# Editing a minibinder against gluconate 5-dehydrogenase

The starting design is an 87-residue helical minibinder that rests mainly on the loops of gluconate 5-dehydrogenase from Pseudomonadota.

Target sequence: MFDLTGKTALVTGSGRGLGFEMAKGLAGAGAHVLVNGRDEVHAAAAVTRIQESGGSAEALVFDVAKNEQRLAALASIESAPGRLDILINNVGMRDRRSVDEISADDYQALLQVNLTSAFVLAREAAKLMRRRQWGRIINMSALASALGLVHGPSYASSKGGLEALTRMLATALGPDGITVNAISPGFFATETNAEMVADQALGEKLRNRTALGRWGVPHEIAGAAVFLASEEAAYVTGQVLTVDGGCEAHF

Starting binder: SYFEKYGGNPLDIAFELQEDEAYYPSEEYDKAKKEIAKKVKEIVAEAGGDKEKLKKLADEYAEYLEENGYSEELVEFAAVMAYAHLD

Predicted starting complex, target first:
Amino acid sequence: MFDLTGKTALVTGSGRGLGFEMAKGLAGAGAHVLVNGRDEVHAAAAVTRIQESGGSAEALVFDVAKNEQRLAALASIESAPGRLDILINNVGMRDRRSVDEISADDYQALLQVNLTSAFVLAREAAKLMRRRQWGRIINMSALASALGLVHGPSYASSKGGLEALTRMLATALGPDGITVNAISPGFFATETNAEMVADQALGEKLRNRTALGRWGVPHEIAGAAVFLASEEAAYVTGQVLTVDGGCEAHF
Amino acid sequence: SYFEKYGGNPLDIAFELQEDEAYYPSEEYDKAKKEIAKKVKEIVAEAGGDKEKLKKLADEYAEYLEENGYSEELVEFAAVMAYAHLD
């Protein structure tokens, strides 16, 4: 159950944080994982960490915001290993500037990273997935967009758009045996936010905002990714899976 | 004010900050976060439970960071860490 042996996965922005934990989880389930980042050193270090855990990984360095690099990355995968079964669109950035402050160019630049990249990578990945009539596309959303919080117009647009894109792609790609879902993560204790996790006052606020009363741990997001990528999730498509310790439900 | 901008919901800001690491990894950013967290602990201790003093010291530190060219993300991080102690 939840065996990914023989599958190839791409996780964007997986040199650290949630992306790394999902990549490690997929590798632990038997997948060969392509670790993406813009920085060769960080990507290679992440690959080494996965290999030291007994997993299979290699680096695929490209900038998701650059169309030529997106297309070249997928062409590289097509050449070797010659298959892509699982895509996790995890790269995201934010811009908290107000409606009156953000320029149209900066608005568009964020959409390139958070939304356009996910669409183009999904489309190109689907070309490879159709060959075997099997695929898994997972888009990383955000609780803030689900709650309607205003964190800046471009960020809100990108995450709302990503969830809409998830539903549209699920419909379009379902006949090809491809499922498309999103994960909406809450607050996770990763190495990248260790300072926040150690803060007692933030810990008390988190306890009061979540039903489980704690930070999520890395394997709890990795498990969601492994499930959605598995054969056992074959009937799950077009969904947003909220993994937040009850934060959204807890009022 | 920094409190009006960042003080209303520190968990929402903390959630957003965890996402930046996927696109903008930087050793300088990580080092700055550790230094800021240490300084915020000192500010909280100096305030001694006095919420008005904590707000004043936190605002002064956020202004210092902004005036010295620290990114908006680092100023937000400092504010989140400090204002979490205000209730």

Binder helix 2 supplies most of the interface. Its L11 and F15 sit around target F187, its E16 pairs with target R96, and its Y23 lies against target V91, M93 and V113. Helix 3 offers D30 to target R16, while helix 5 covers target E195, M196 and L202.

All structures and binding outcomes here are model predictions, so experiments could disagree. Each variant is built from the best design so far, the incumbent, and compared with it. Edits always refer to binder residues.

## F15Y + P25G + K34I

Against the starting design, the predicted outcome for F15Y + P25G + K34I is a gain in binding. Y15 keeps the phenylalanine's contacts, reaches target A146 and hydrogen bonds to the backbone of target L143 and P185. G25 largely lets go of target R16, and I34, like the lysine before it, only grazes target E195. The added hydroxyl is a plausible cause, though it is not tested alone. All three edits carry forward.

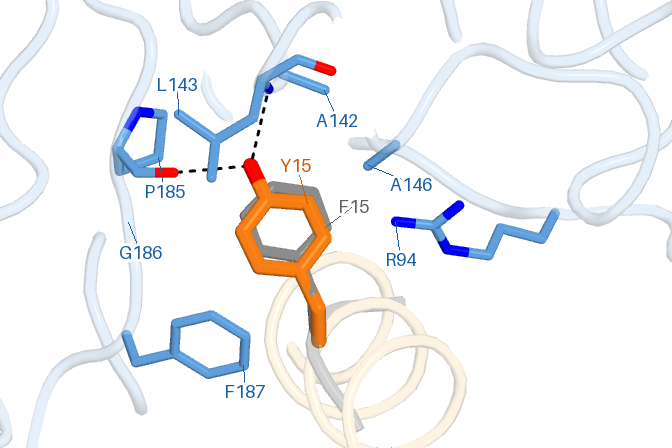
F15Y near target L143, P185 and F187, with the old side chain gray, the new one orange and target residues blue. The close-ups each come from a single predicted structure, whose polar contacts are dashed; only those that persist from model to model count as bonds in the text.

## Y15L + D20E + V80I

Modelled with the target, Y15L + D20E + V80I seems to bind about as well as the incumbent, which stays. L15 loses the tyrosine's hydrogen bonds but remains against target L143 and F187. E20 keeps the salt bridge to target R94 and adds a bond to its backbone, while I80 loses target L202. The gains and losses may cancel.

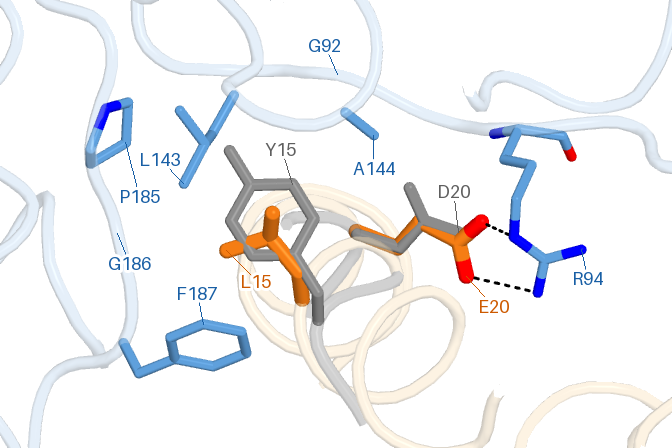
Y15L and D20E beside target R94, L143 and F187.

## L11I + E19G + E21M

L11I + E19G + E21M is predicted to reduce affinity. I11 no longer reaches target F187, and G19 gives up light contacts around target Y155. M21 cannot reproduce glutamate's salt bridge to target R16 and also loses the hydrogen bond to target T192. Any of these could matter, as could glycine's tendency to loosen a helix.

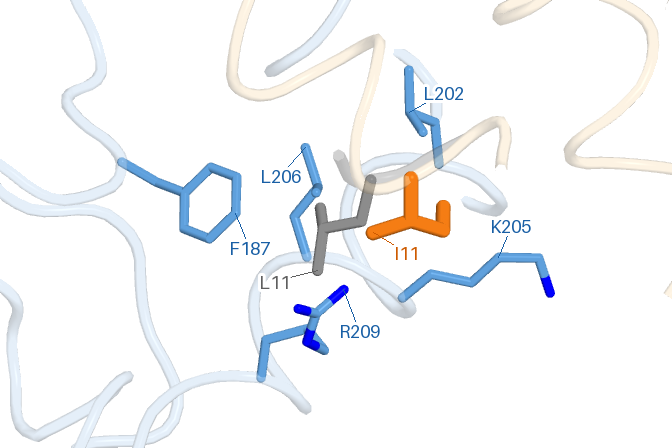
L11I among target F187, K205, L206 and R209.

## L11V + D30L + E73V

Set against the incumbent, L11V + D30L + E73V is expected to bind more weakly. The shorter V11 loses target F187. L30 still touches target R16, but the salt bridge is gone, as is the one from binder E21. Position 73 stays off the target. Leaving that arginine without its acidic partners is a likely cost.

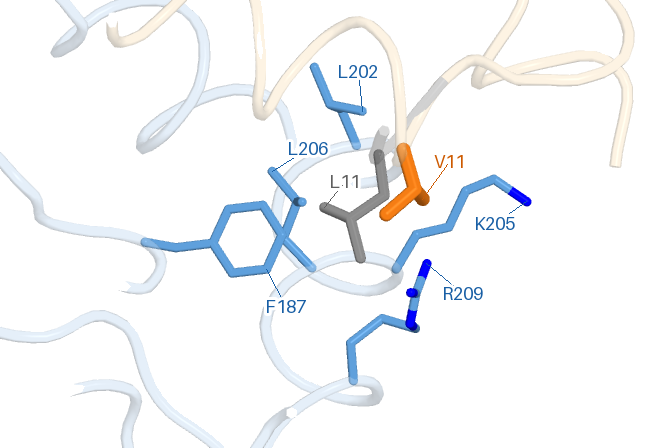
L11V with target F187, L202 and L206.

## L11V + Y29F

With L11V + Y29F, modelled binding is weaker than in the incumbent. This time V11 retains leucine's partners, including target F187, and F29 loses only a faint touch on target R16. The contacts do not explain the result well, although valine is smaller than leucine and less suited to a helix.

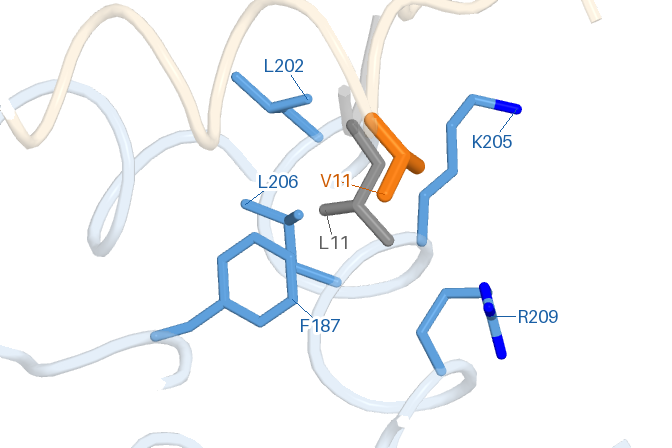
L11V facing target F187, K205 and R209.

## P10N + A22L + E73N

The computed outcome for P10N + A22L + E73N is a loss of binding. N10 stays against target K205, and position 73 makes no lasting contact either way. L22 meets target N90 where alanine met target G13, so a bulky side chain may fit poorly among these loops.

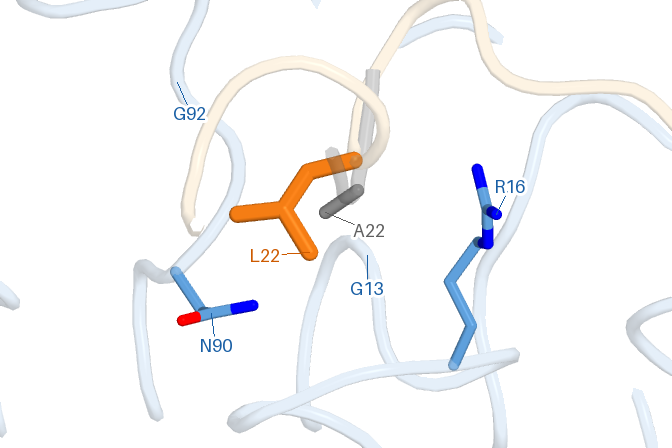
A22L near target G13, R16 and N90.

## Y15H + E21R + A84K

In the model, Y15H + E21R + A84K looks like a far weaker binder. It cannot be placed reliably, so only the old contacts offer clues. The edits replace the tyrosine bonded to the target backbone, put a positive charge where E21 paired with target R16, and add a long lysine where alanine met target A201 and L202.

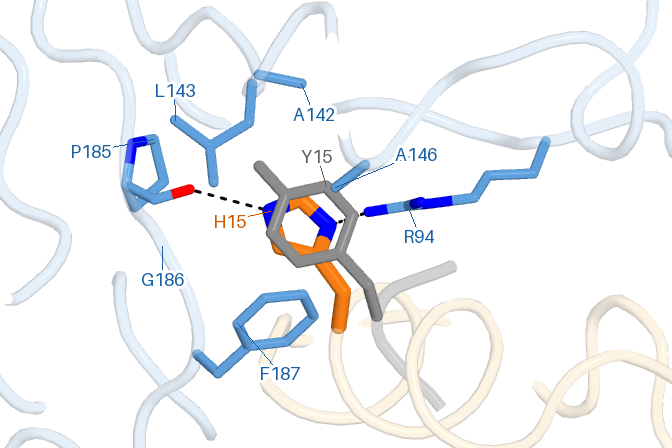
Y15H with target L143, P185 and F187.

## L11P + L17Y + A22H

L11P + L17Y + A22H comes out as strongly affinity-reducing in the prediction. Its position on the target is uncertain. Proline may distort helix 2 while removing leucine's nonpolar contacts. The larger Y17 and H22 may also crowd the places where their predecessors touched target M196 and G13.

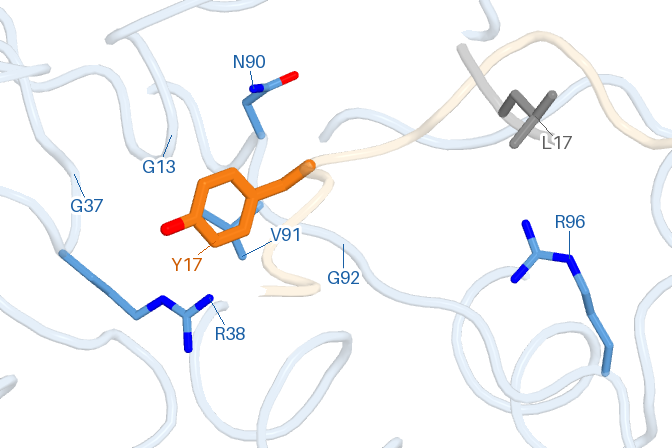
L17Y, with the variant laid onto the earlier design's pose and target R38, V91 and G92 drawn.

## Y15T + V80L + M81D

Compared with the incumbent, Y15T + V80L + M81D is predicted to bind far more weakly. No dependable complex emerges. Threonine is probably too short to fill the tyrosine's site by target L143 and F187. D81 puts an acid where methionine lay against target E195, M196 and D199, which invites charge repulsion.

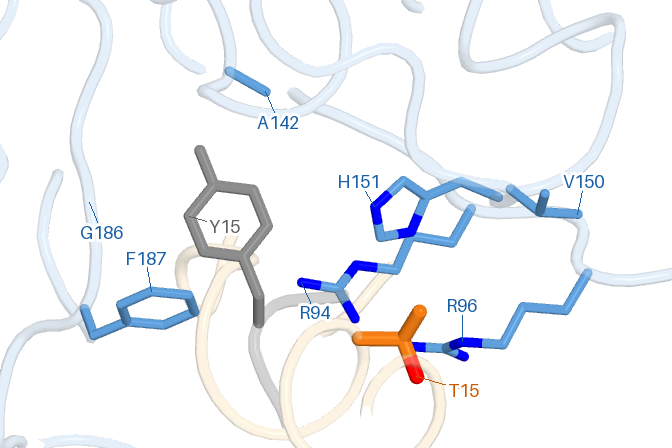
Y15T with target A142, G186 and F187.

## Y15S + E19Q + Y23V

In Y15S + E19Q + Y23V, the computed hold on the target is weaker than the incumbent's. S15 retains only target F187. V23 keeps a backbone hydrogen bond to target R38 but loses the ring's contacts with target V91, M93 and V113. Q19 forms hydrogen bonds to target S141, Y155 and K159, apparently too little to offset the lost packing.

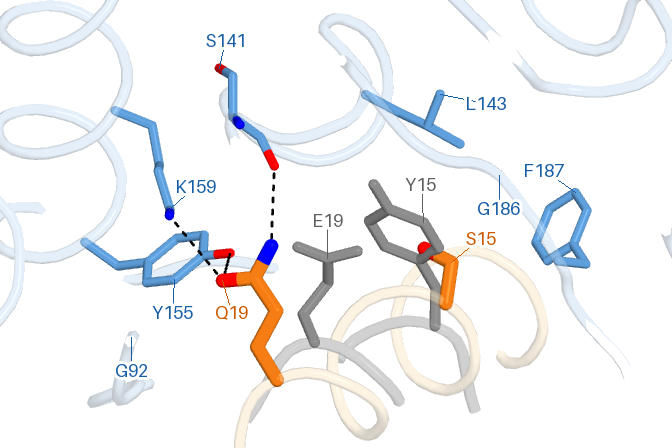
Y15S and E19Q near target S141, Y155, K159 and F187.

## E19I + A84K + H85K

The predicted result of E19I + A84K + H85K is a large loss of binding. The model finds no trustworthy arrangement. Previously, E19 lay lightly against target Y155, A84 met target A201 and L202, and H85 hydrogen bonded to target D199. Both variants containing A84K have now fared very poorly, which suggests lysine fits badly there, though neither isolates it.

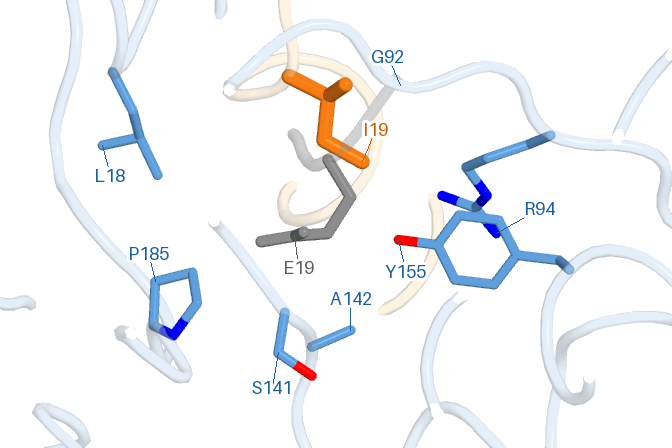
E19I with target S141, A142 and Y155.

## Y15L + D20T + E73N

Modelled in the complex, Y15L + D20T + E73N appears to be a stronger binder. L15 gives up the backbone hydrogen bonds but still covers target L143, G186 and F187. T20 trades the salt bridge with target R94 for broader contact along target G92, M93 and R94. N73 now hydrogen bonds to that arginine, where glutamate had no lasting partner.

Y15L has already appeared in a neutral variant and E73N in a losing one. That points toward D20T or the combination, without separating them. All three edits enter the new incumbent.

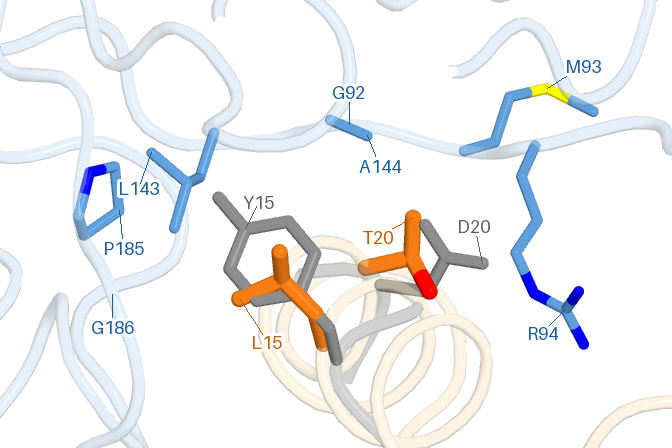
Y15L and D20T beside target G92, M93, R94 and L143.

## D12W + E16D + E21M

The prediction classes D12W + E16D + E21M as affinity-reducing. W12 spreads beyond target L149 to neighbours including V150, F187 and R209. However, the shorter D16 loses the salt bridge to target R94 and the hydrogen bond to target H151, and M21 loses its polar links to target R16 and T192. The extra surface seemingly fails to replace those interactions.

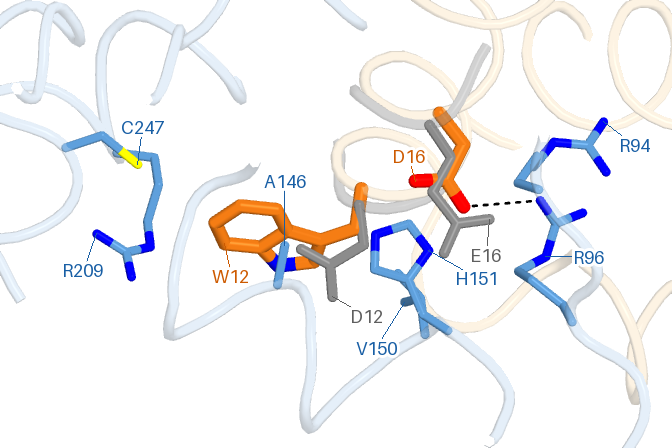
E16D and D12W among target R94, R96, V150 and H151.

## K55I + L74D

Next to the incumbent, K55I + L74D is expected to bind more tightly. Neither position has a persistent target contact before or after. Elsewhere, binder T20 gains a hydrogen bond to target R94, while binder E16 loses its salt bridge to it. The contacts leave the gain unexplained, and it may reflect the binder's own fold or charge. Both edits are kept.

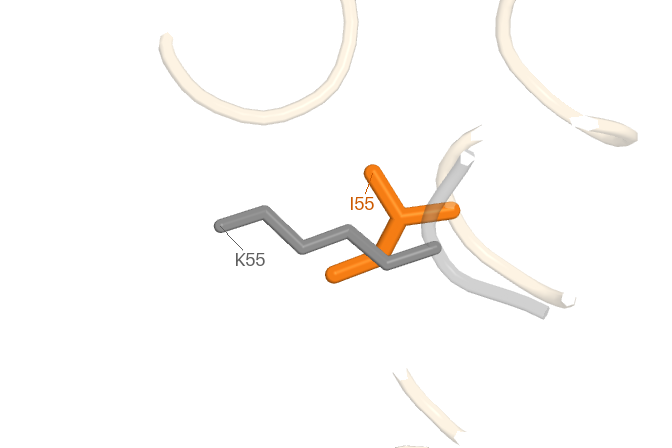
K55I, with no target residue close enough to be drawn.

## K33M + I34V + F77P

With K33M + I34V + F77P, predicted binding is far weaker than in the incumbent. M33 removes a positive charge near target R16 but loses the hydrogen bond to the backbone of target T192. V34 drops a marginal contact with target E195. P77 gives up the ring that lay on target E195 and M196, and probably disrupts helix 5.

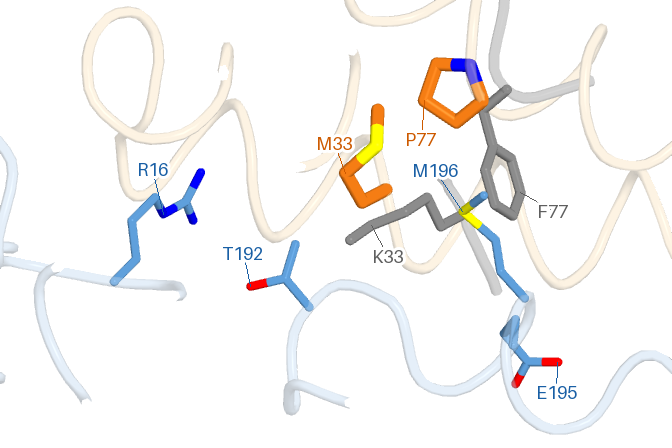
K33M and F77P with target R16, T192, E195 and M196.

## D12N + S26P + D30L

For D12N + S26P + D30L, the modelled outcome is a large loss of binding. N12 keeps target L149 but exchanges target H151 for V150. P26 loses a light touch on target R16, and L30 forfeits the salt bridge to it, meeting target T192 instead. The whole binder shifts, and its E16 loses the hydrogen bond to target H151. Both variants with D30L do worse, consistent with the aspartate acting as an anchor.

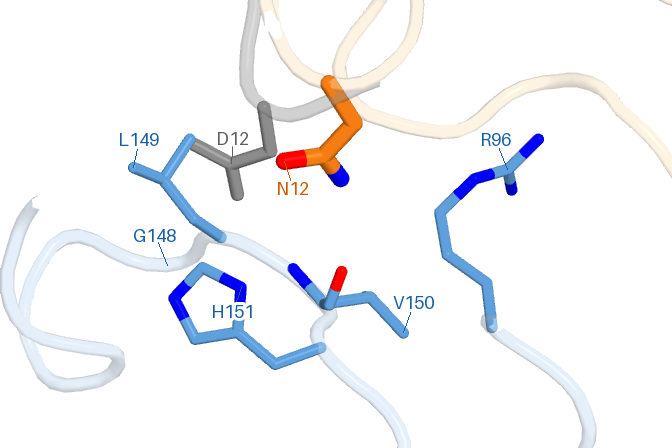
D12N near target L149, V150 and H151.

## The final design

The best design is the incumbent produced by K55I + L74D. Relative to the start it carries F15L + D20T + P25G + K34I + K55I + E73N + L74D, and it is predicted to bind far better, with a confidently modelled interface.

Final binder: SYFEKYGGNPLDIALELQETEAYYGSEEYDKAKIEIAKKVKEIVAEAGGDKEKLIKLADEYAEYLEENGYSENDVEFAAVMAYAHLD

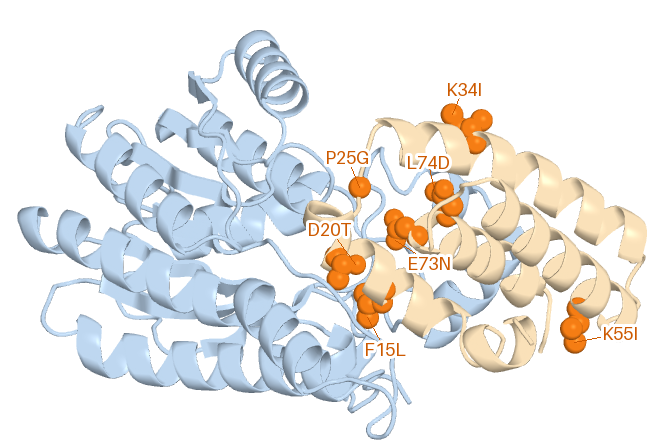
The whole final complex, with the target pale blue, the binder pale orange and side chains that differ from the start as orange spheres.

## What this target wants from a binder

Because the edits come in groups, preferences at single positions are inferences.

The predictions favor substantial nonpolar side chains along binder helix 2: leucine at 11 and leucine or tyrosine at 15 around target F187, plus tyrosine at 23 against target V91, M93 and V113. Position 22 seems best kept small.

They also favor partners for the target's arginines. Binder E21 and D30 pair with target R16, and binder E16 and E76 with target R96. Target R94 accepts neutral hydrogen bonds from binder T20 and N73 alongside a salt bridge from E76. On helix 5, they favor keeping the nonpolar F77, V80, M81 and A84 over the target surface around M196 and L202.

The predictions argue against prolines at binder positions 11 and 77, small polar residues at 15, an acid at 81, lysine at 84, and removing the acids that face target R16.